# Nanobody variants against a DUF6966 domain-containing protein

The target was a DUF6966 domain-containing protein from Enterobacterales, or possibly one domain of it. The site lay on helices, where charged and polar side chains mixed with leucine and isoleucine.

Target sequence: MAAAMINEVKRVLKEVINLLLDNGELPWARYFDKCLRQLDDDYHEGIYNIRTAYGGMGSFNDLVLHSNGHALIKENQRLEQLRKELYKVTS

The binder was a 123-residue nanobody (VHH), which met the site through its binding loops, CDR1, CDR2 and CDR3.

Starting sequence: EVQLVESGGGLVQPGGSLRLSCAASGFTFSNYHMSWVRQAPGKGLEWIGTIFFLGDTEYNPSLKSLVTISRDNSKNTLYLQMNSLRAEDTATYYCAAGHYFSSRSPLEELQYWGQGTTVTVSS

This is the structural model for those sequences.
Amino acid sequence: MAAAMINEVKRVLKEVINLLLDNGELPWARYFDKCLRQLDDDYHEGIYNIRTAYGGMGSFNDLVLHSNGHALIKENQRLEQLRKELYKVTS
Amino acid sequence: EVQLVESGGGLVQPGGSLRLSCAASGFTFSNYHMSWVRQAPGKGLEWIGTIFFLGDTEYNPSLKSLVTISRDNSKNTLYLQMNSLRAEDTATYYCAAGHYFSSRSPLEELQYWGQGTTVTVSS
Repeated sequence: MAAAMINEVKRVLKEVINLLLDNGELPWARYFDKCLRQLDDDYHEGIYNIRTAYGGMGSFNDLVLHSNGHALIKENQRLEQLRKELYKVTS
Repeated sequence: EVQLVESGGGLVQPGGSLRLSCAASGFTFSNYHMSWVRQAPGKGLEWIGTIFFLGDTEYNPSLKSLVTISRDNSKNTLYLQMNSLRAEDTATYYCAAGHYFSSRSPLEELQYWGQGTTVTVSS
């Protein structure tokens, strides 16, 4: 049960990291990479840090992926799906 | 095609130093964590360390004082500096790449591997 939960969090977090890297969002990719590494060492702290990304102005909730000054439709639809899923699996 | 090609191996005296290089191609080098891993004859793989895509590093605690990992993203090249080499450092040294890292299992997330370069530490 617990191992299946951490594996599900890791799966979703890896998808988030890949999308961020593919779209040049290096600061957020770095942040979540640190969270992913932490899940194996201190699960509670890793979850706490993931959830901390969802608060405040300029947070992960406000992130919009762009290319050449234009918002990316398909990539932002995927980001929204992953954002919701990550919040769910870390609840 | 992804390629990782290690170079700089060879024979070195005990107490000596050696610098290994790994030339990377076929992927966006700057988006990958890069690792050095070694395998002594008849032994398993030993993780040496990882340099993350933004330049921070993590090392195997037993090797930390002896090694330094660096990267040059403009040249798509990974480096390993080894000092104060001992006979037990004789091994094949591998360059490896991955998007993710696990401190509990540093080898688990490595996606691409080089063929290795052999280092022999002997009088």

All structures and binding outcomes described here were computed, not measured. Residues are numbered sequentially along each chain, without an antibody numbering scheme. Each candidate was made from, and compared with, the best design so far, called the working design.

## His33→Asn

Binder His33, in CDR1, formed a hydrogen bond with target Asp33, which happens to share its number. With His33→Asn in place, the binder was predicted to underperform the working design.

The asparagine could not be placed reliably, so its contacts were unknown. It may have been too short to preserve the bond. His33 stayed.

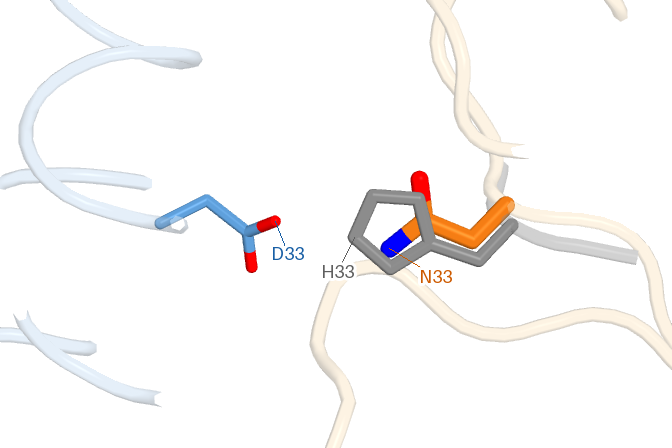
His33→Asn beside target Asp33, with the old side chain in gray, the new one in orange and the target in blue. Here and below, any dashes link polar atoms that lie close in one sampled model; the text goes by what most predictions agree on, which may be fewer bonds.

## His99→Arg

In CDR3, binder His99 hydrogen-bonded to target Asn18. With the working design as the baseline, His99→Arg raised predicted affinity.

Arginine kept that bond, lay against target Leu21 and formed a salt bridge with target Asp22. Its length and positive charge probably let it engage an acid that histidine had left unused. The mutation was carried forward.

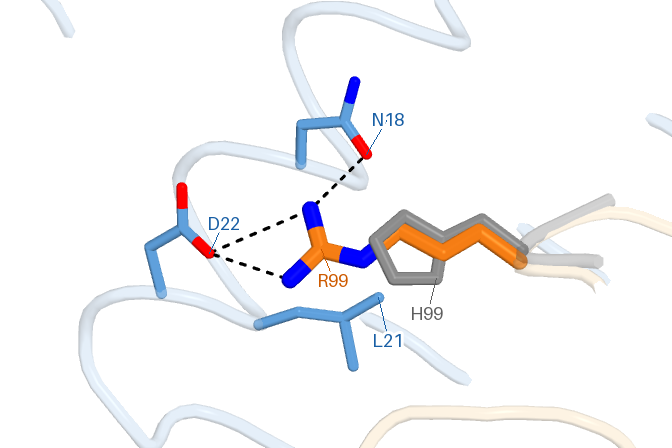
His99→Arg with target Asn18, Leu21 and Asp22.

## Tyr100→Phe

In the working design, Tyr100 of CDR3 rested against target Lys14 and Leu36 and hydrogen-bonded to Asn18. Carrying Tyr100→Phe, the binder was predicted to bind better.

Phenylalanine packed against target Lys14, Ile17, Asn18 and Leu36, while binder Phe53 lost contact with target Leu21. Removing the hydroxyl may have let the ring settle more favorably on this partly nonpolar patch, outweighing the lost hydrogen bond. Phe100 joined the working design.

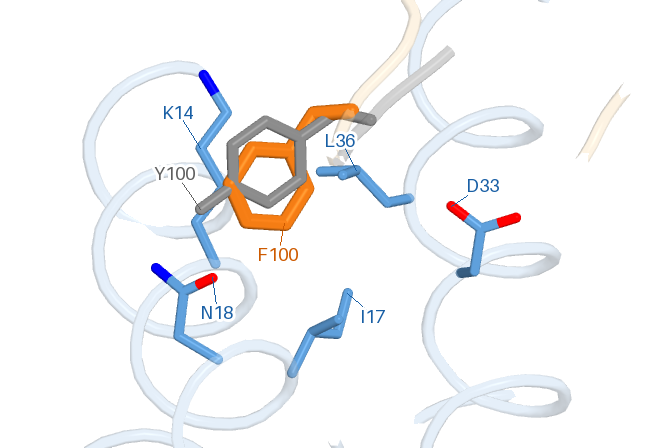
Tyr100→Phe among target Lys14, Ile17, Asn18, Asp33 and Leu36.

## Phe100→Leu

The ring of binder Phe100 covered target Lys14, Ile17, Asn18 and Leu36. With Phe100→Leu in place, modelled binding fell far below that of the working design.

Leucine reached only Lys14 and Ile17, and a new hydrogen bond from binder Ser102 to target Lys10 did not compensate. Hydrophobicity alone seemed insufficient without the breadth of a ring. Phe100 was retained.

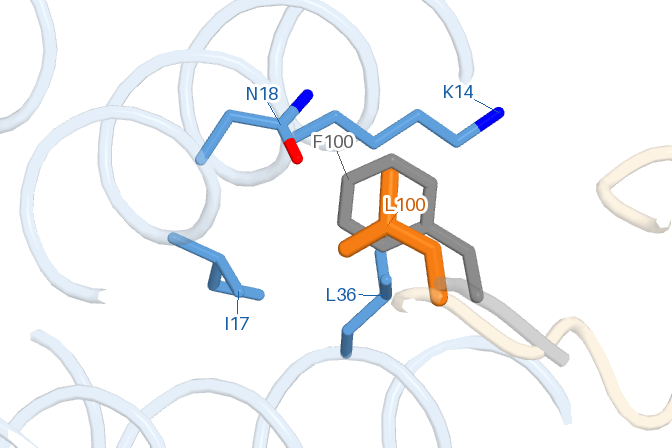
Phe100→Leu with target Lys14, Ile17, Asn18 and Leu36.

## Phe101→Glu

Binder Phe101, also in CDR3, lay against target Arg37. Relative to the working design, Phe101→Glu left predicted affinity about the same.

Glutamate still packed against Arg37 and formed salt bridges with it and target Arg30. Its backbone hydrogen-bonded to target Asp33, although its negative charge sat close to that acid. Elsewhere, binder Phe52 shifted from target Arg37 to Arg30, and binder Phe53 from target Asp33 to Leu21. Binder Asn31 gained a hydrogen bond to the Leu21 backbone, while binder Asp56 lost its salt bridge to Arg37. Gains and costs plausibly cancelled, and Phe101 stayed.

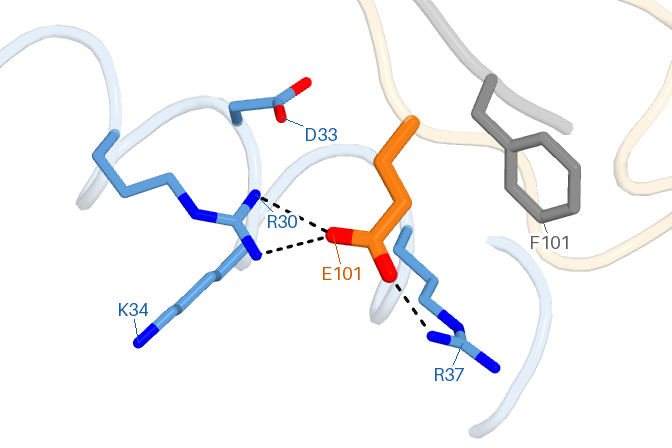
Phe101→Glu near target Arg30, Asp33, Lys34 and Arg37.

## Phe100→Thr

Binder Phe100 spanned the target patch of Lys14, Ile17, Asn18 and Leu36. Carrying Phe100→Thr, the candidate was predicted to bind far worse than the working design.

Threonine touched all of these except Asn18, which also lost its hydrogen bond to binder Arg99. Binder Ser102 and Ser103 gained hydrogen bonds to target Lys10 and Asp40, respectively, and binder Glu109 packed against Lys14. These additions apparently could not replace the surface buried by a ring, and the mutation was dropped.

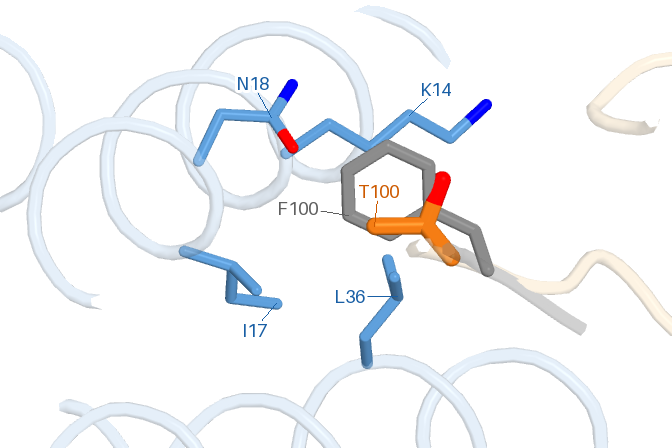
Phe100→Thr with target Lys14, Ile17, Asn18 and Leu36.

## Asp56→Asn

Binder Asp56, in CDR2, formed a salt bridge with target Arg37. With Asp56→Asn in place, the binder was expected to bind less well than the working design.

Asparagine found no lasting partner on the target, and the backbone of binder Ser103 lost a hydrogen bond to target Asp40. Since aspartate and asparagine are similar in size, the missing charge was a likely cause. Asp56 was kept.

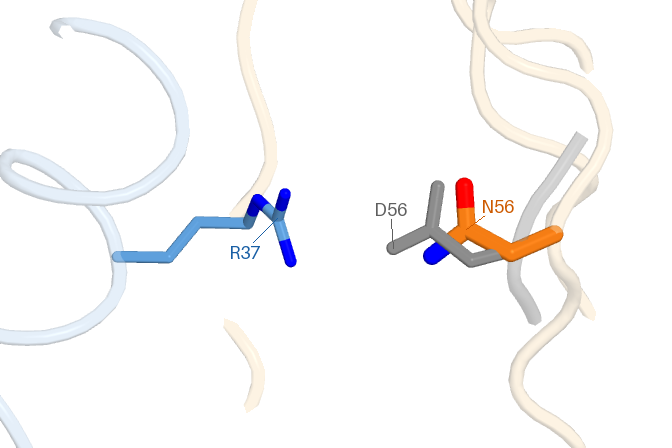
Asp56→Asn beside target Arg37.

## Ser102→Tyr

Binder Ser102, in CDR3, hydrogen-bonded to target Asp40. Against the working design, Ser102→Tyr lowered computed affinity.

Tyrosine leaned on target Lys10 and Leu36 and hydrogen-bonded to Lys14, but Asp40 lost its bonds to both this position and the backbone of binder Ser103. The bulky ring probably disturbed a polar fit worth more than its new contacts. Ser102 remained.

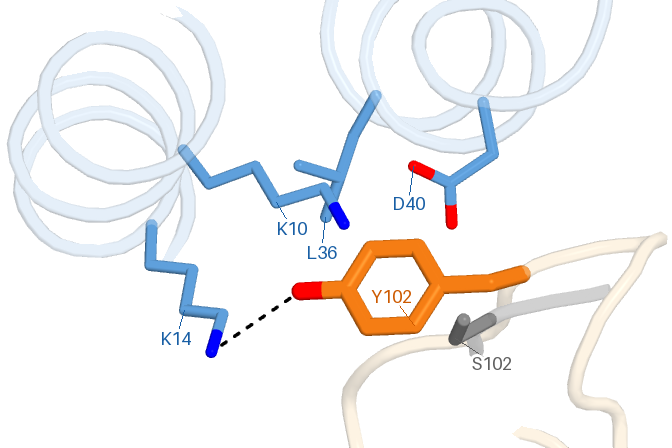
Ser102→Tyr among target Lys10, Lys14, Leu36 and Asp40.

## Arg99→Lys

Binder Arg99 engaged target Asn18, Leu21 and Asp22. Carrying Arg99→Lys, the binder was predicted to bind worse than the working design.

Lysine kept only the hydrogen bond to Asn18. Positive charge alone therefore seemed inadequate, with arginine's longer reach and broad guanidinium group better suited to joining Asn18 and Asp22. Arg99 stayed.

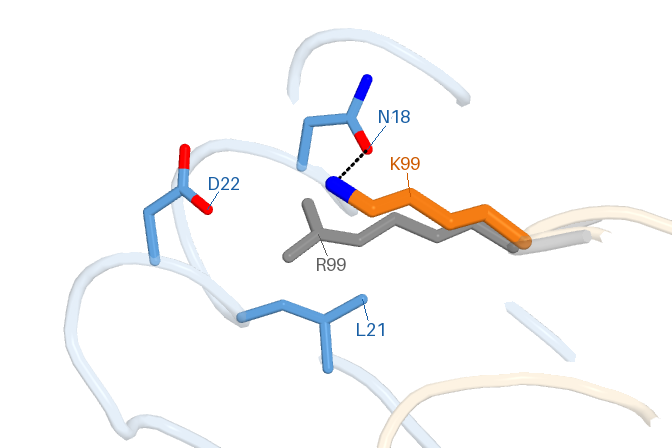
Arg99→Lys with target Asn18, Leu21 and Asp22.

## Phe101→Leu

The ring of binder Phe101 rested on target Arg37. With Phe101→Leu in place, the candidate was predicted to fall far short of the working design.

Leucine only grazed the arginine. An aromatic face can interact favorably with a flat, positively charged guanidinium group, and a branched aliphatic chain probably offered no equivalent. The mutation was set aside.

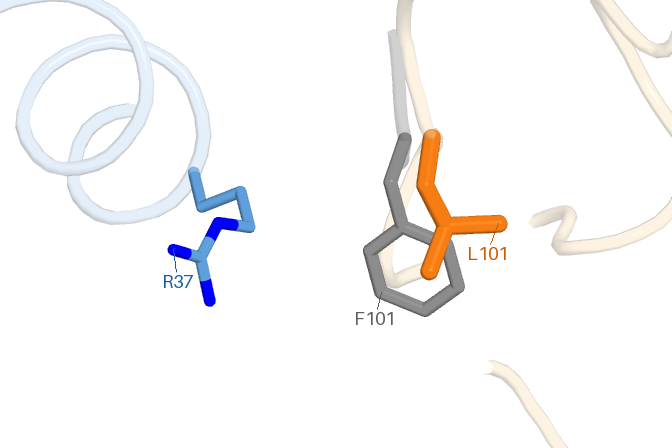
Phe101→Leu beside target Arg37.

## Phe100→Gln

Binder Phe100 sat against target Lys14, Ile17, Asn18 and Leu36. With the working design as the baseline, Phe100→Gln sharply lowered predicted affinity.

The modelled placement was too uncertain for contacts to explain the result. A flexible polar amide would plausibly be a poor partner for the target's isoleucine and leucine. Phe100 was kept.

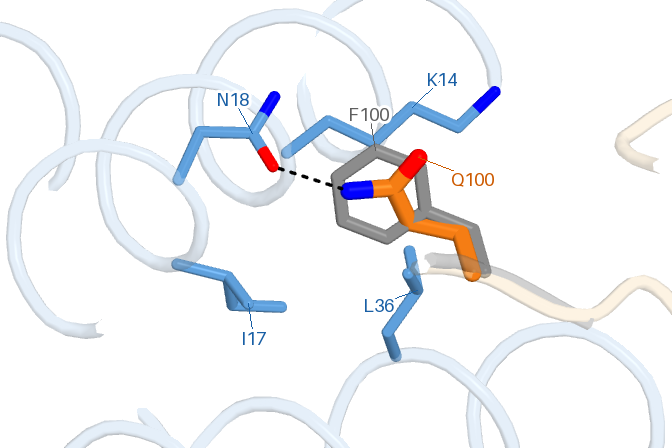
Phe100→Gln with target Lys14, Ile17, Asn18 and Leu36.

## Phe100→Ser

This mutation put a small polar side chain where binder Phe100 met target Lys14, Ile17, Asn18 and Leu36. Carrying Phe100→Ser, the binder was computed to bind far worse than the working design.

Serine touched only Lys14, although binder Arg99 gained packing against Asn18. Leaving so much of the patch uncovered was the likely cost, as with leucine and threonine. The working design was unchanged.

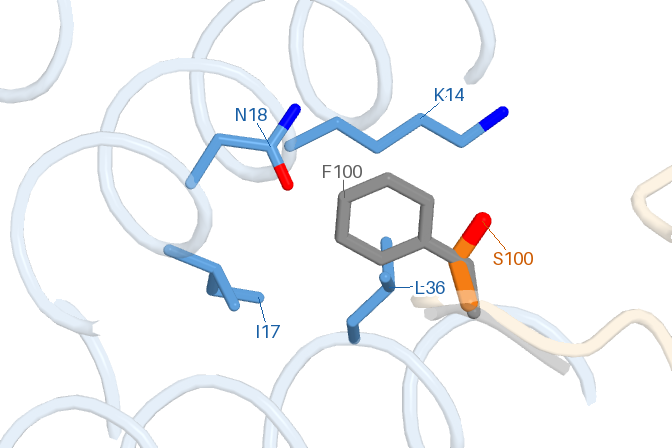
Phe100→Ser with target Lys14, Ile17, Asn18 and Leu36.

## Phe101→Ala

Here the ring of binder Phe101, which contacted target Arg37, was removed. With Phe101→Ala in place, predicted binding was much weaker than in the working design.

Alanine scarcely reached Arg37, and the backbone hydrogen bond from binder Ser103 to target Asp40 disappeared. Together with leucine and glutamate, this suggested that the position needed a firm hold on Arg37, through either a ring or an opposite charge. Phe101 remained.

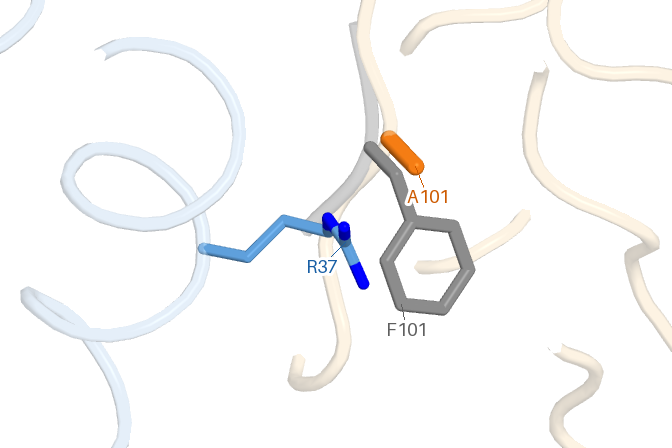
Phe101→Ala beside target Arg37.

## His33→Asp

Binder His33 was hydrogen-bonded to target Asp33. Relative to the working design, His33→Asp greatly reduced modelled affinity.

The new aspartate made no stable target contact. Binder Phe101 came away from target Arg37 and binder Ser103 lost its backbone bond to target Asp40, while binder Phe53 picked up target Leu26. Repulsion between the facing acids may explain why this loss was larger than with neutral asparagine. His33 was retained.

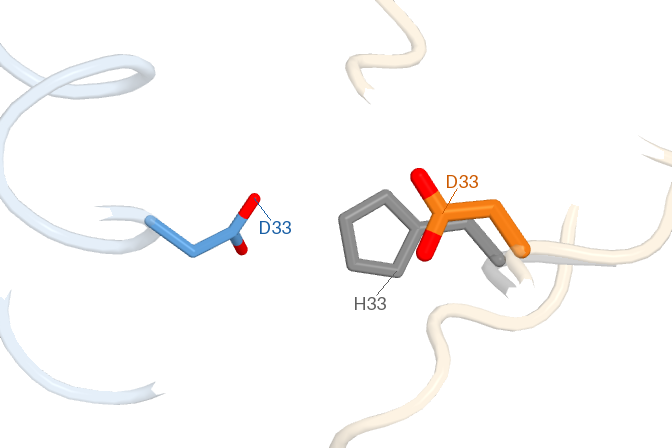
Binder His33→Asp beside target Asp33.

## Phe53→Asn

Binder Phe53, in CDR2, packed against target Arg30 and Asp33. Carrying Phe53→Asn, the candidate was predicted to bind about as well as the working design.

Asparagine only brushed those residues, suggesting that this ring's packing contributed little net benefit. With no clear gain from the mutation, Phe53 stayed.

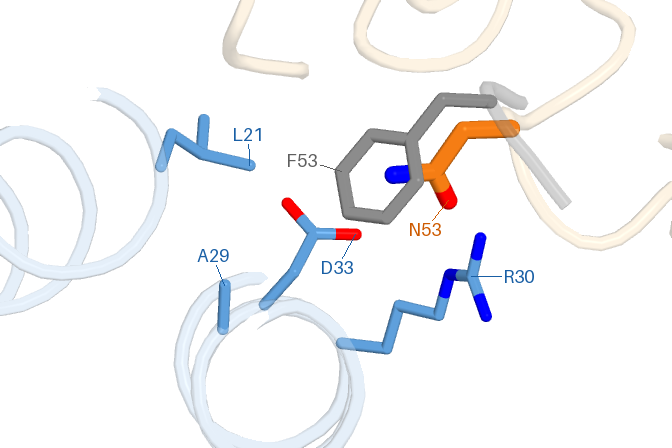
Phe53→Asn near target Leu21, Ala29, Arg30 and Asp33.

## Leu54→Ser

Binder Leu54, also in CDR2, lay against target Arg30. With Leu54→Ser in place, the binder was predicted to outbind the working design.

Serine kept the Arg30 contact, binder Phe53 regained target Leu21, and binder Asp56 lost its salt bridge to target Arg37. A small polar residue may have suited the charged surroundings better, though these mixed contact changes did not clearly explain the gain. Ser54 was carried forward.

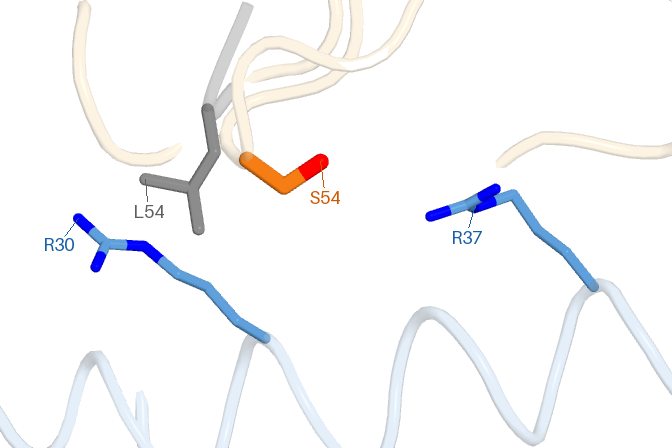
Leu54→Ser with target Arg30 and Arg37.

## Phe52→Tyr

In CDR2, binder Phe52 rested against target Arg37. Compared with the working design, Phe52→Tyr kept predicted affinity near baseline.

Tyrosine preserved that packing. Binder Phe53 gained target Leu26, while binder Phe101 lost its Arg37 contact and binder Ser103 its hydrogen bond to target Asp41. The added hydroxyl seemed tolerated but brought no net advantage, so Phe52 was kept.

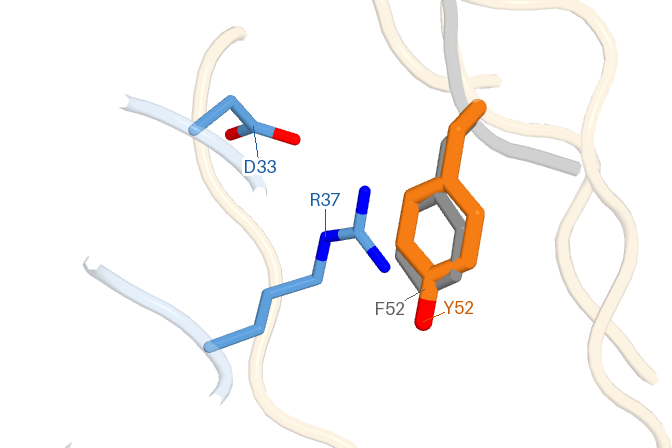
Phe52→Tyr with target Asp33 and Arg37.

## Arg99→Ile

Binder Arg99 hydrogen-bonded to target Asn18, lay along Leu21 and paired with Asp22. Carrying Arg99→Ile, the binder was expected to bind worse than the working design.

Isoleucine made only glancing contact with target Asn18, Leu21 and Asp33. Short and nonpolar, it could supply neither the hydrogen bond nor the salt bridge, which probably accounted for the decline. Arg99 stayed.

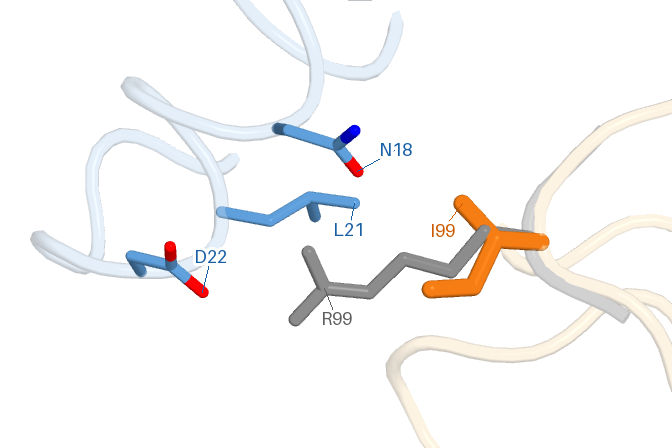
Arg99→Ile with target Asn18, Leu21 and Asp22.

## Leu54→Ser/His99→Arg/Tyr100→Phe

The best design overall carried Leu54→Ser/His99→Arg/Tyr100→Phe. It was predicted to bind far better than the starting nanobody, and its interface was modelled with confidence.

Final sequence: EVQLVESGGGLVQPGGSLRLSCAASGFTFSNYHMSWVRQAPGKGLEWIGTIFFSGDTEYNPSLKSLVTISRDNSKNTLYLQMNSLRAEDTATYYCAAGRFFSSRSPLEELQYWGQGTTVTVSS

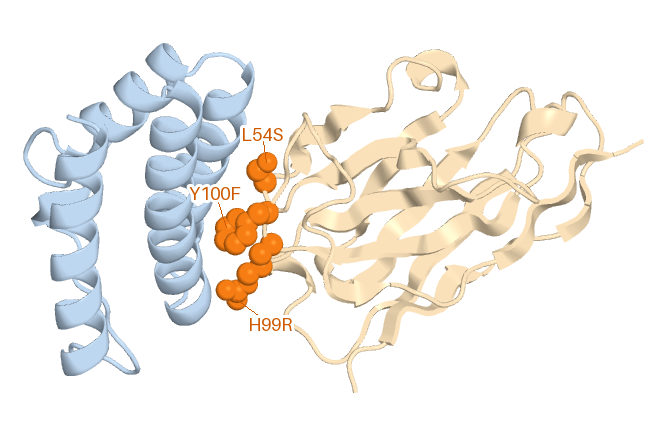
The whole final complex, with the target in pale blue, the binder in pale orange and the side chains of Ser54, Arg99 and Phe100 as orange spheres.

## What this target wants from a binder

The predictions favored an interface carried by binder positions 99 to 101 and His33. Position 100 did best with phenylalanine across target Lys14, Ile17, Asn18 and Leu36. Tyrosine was less favorable, and every nonaromatic replacement tried was far worse. Position 101 favored phenylalanine against target Arg37, with glutamate a comparable alternative. At position 99, arginine linked target Asn18, Leu21 and Asp22 as histidine, lysine and isoleucine did not. Binder His33 was the preferred partner for target Asp33.

Around this core, the predictions favored serine over the bulkier residues tried at binder positions 54 and 102, beside target Arg30 and Asp40. Binder Asp56 was preferred to asparagine, although that comparison preceded Ser54 and its salt bridge was absent from the final design. The binder tolerated tyrosine at 52 and asparagine at 53. Binder Asn31, Ser103, Arg104 and Glu109 contacted target Leu21, Asp41, Asp40 and Lys14, respectively, but were never varied.

The changes to avoid, judging by the largest predicted losses, were removing the ring at binder position 100, placing leucine or alanine at 101, and putting an acid at 33 opposite the target's aspartate.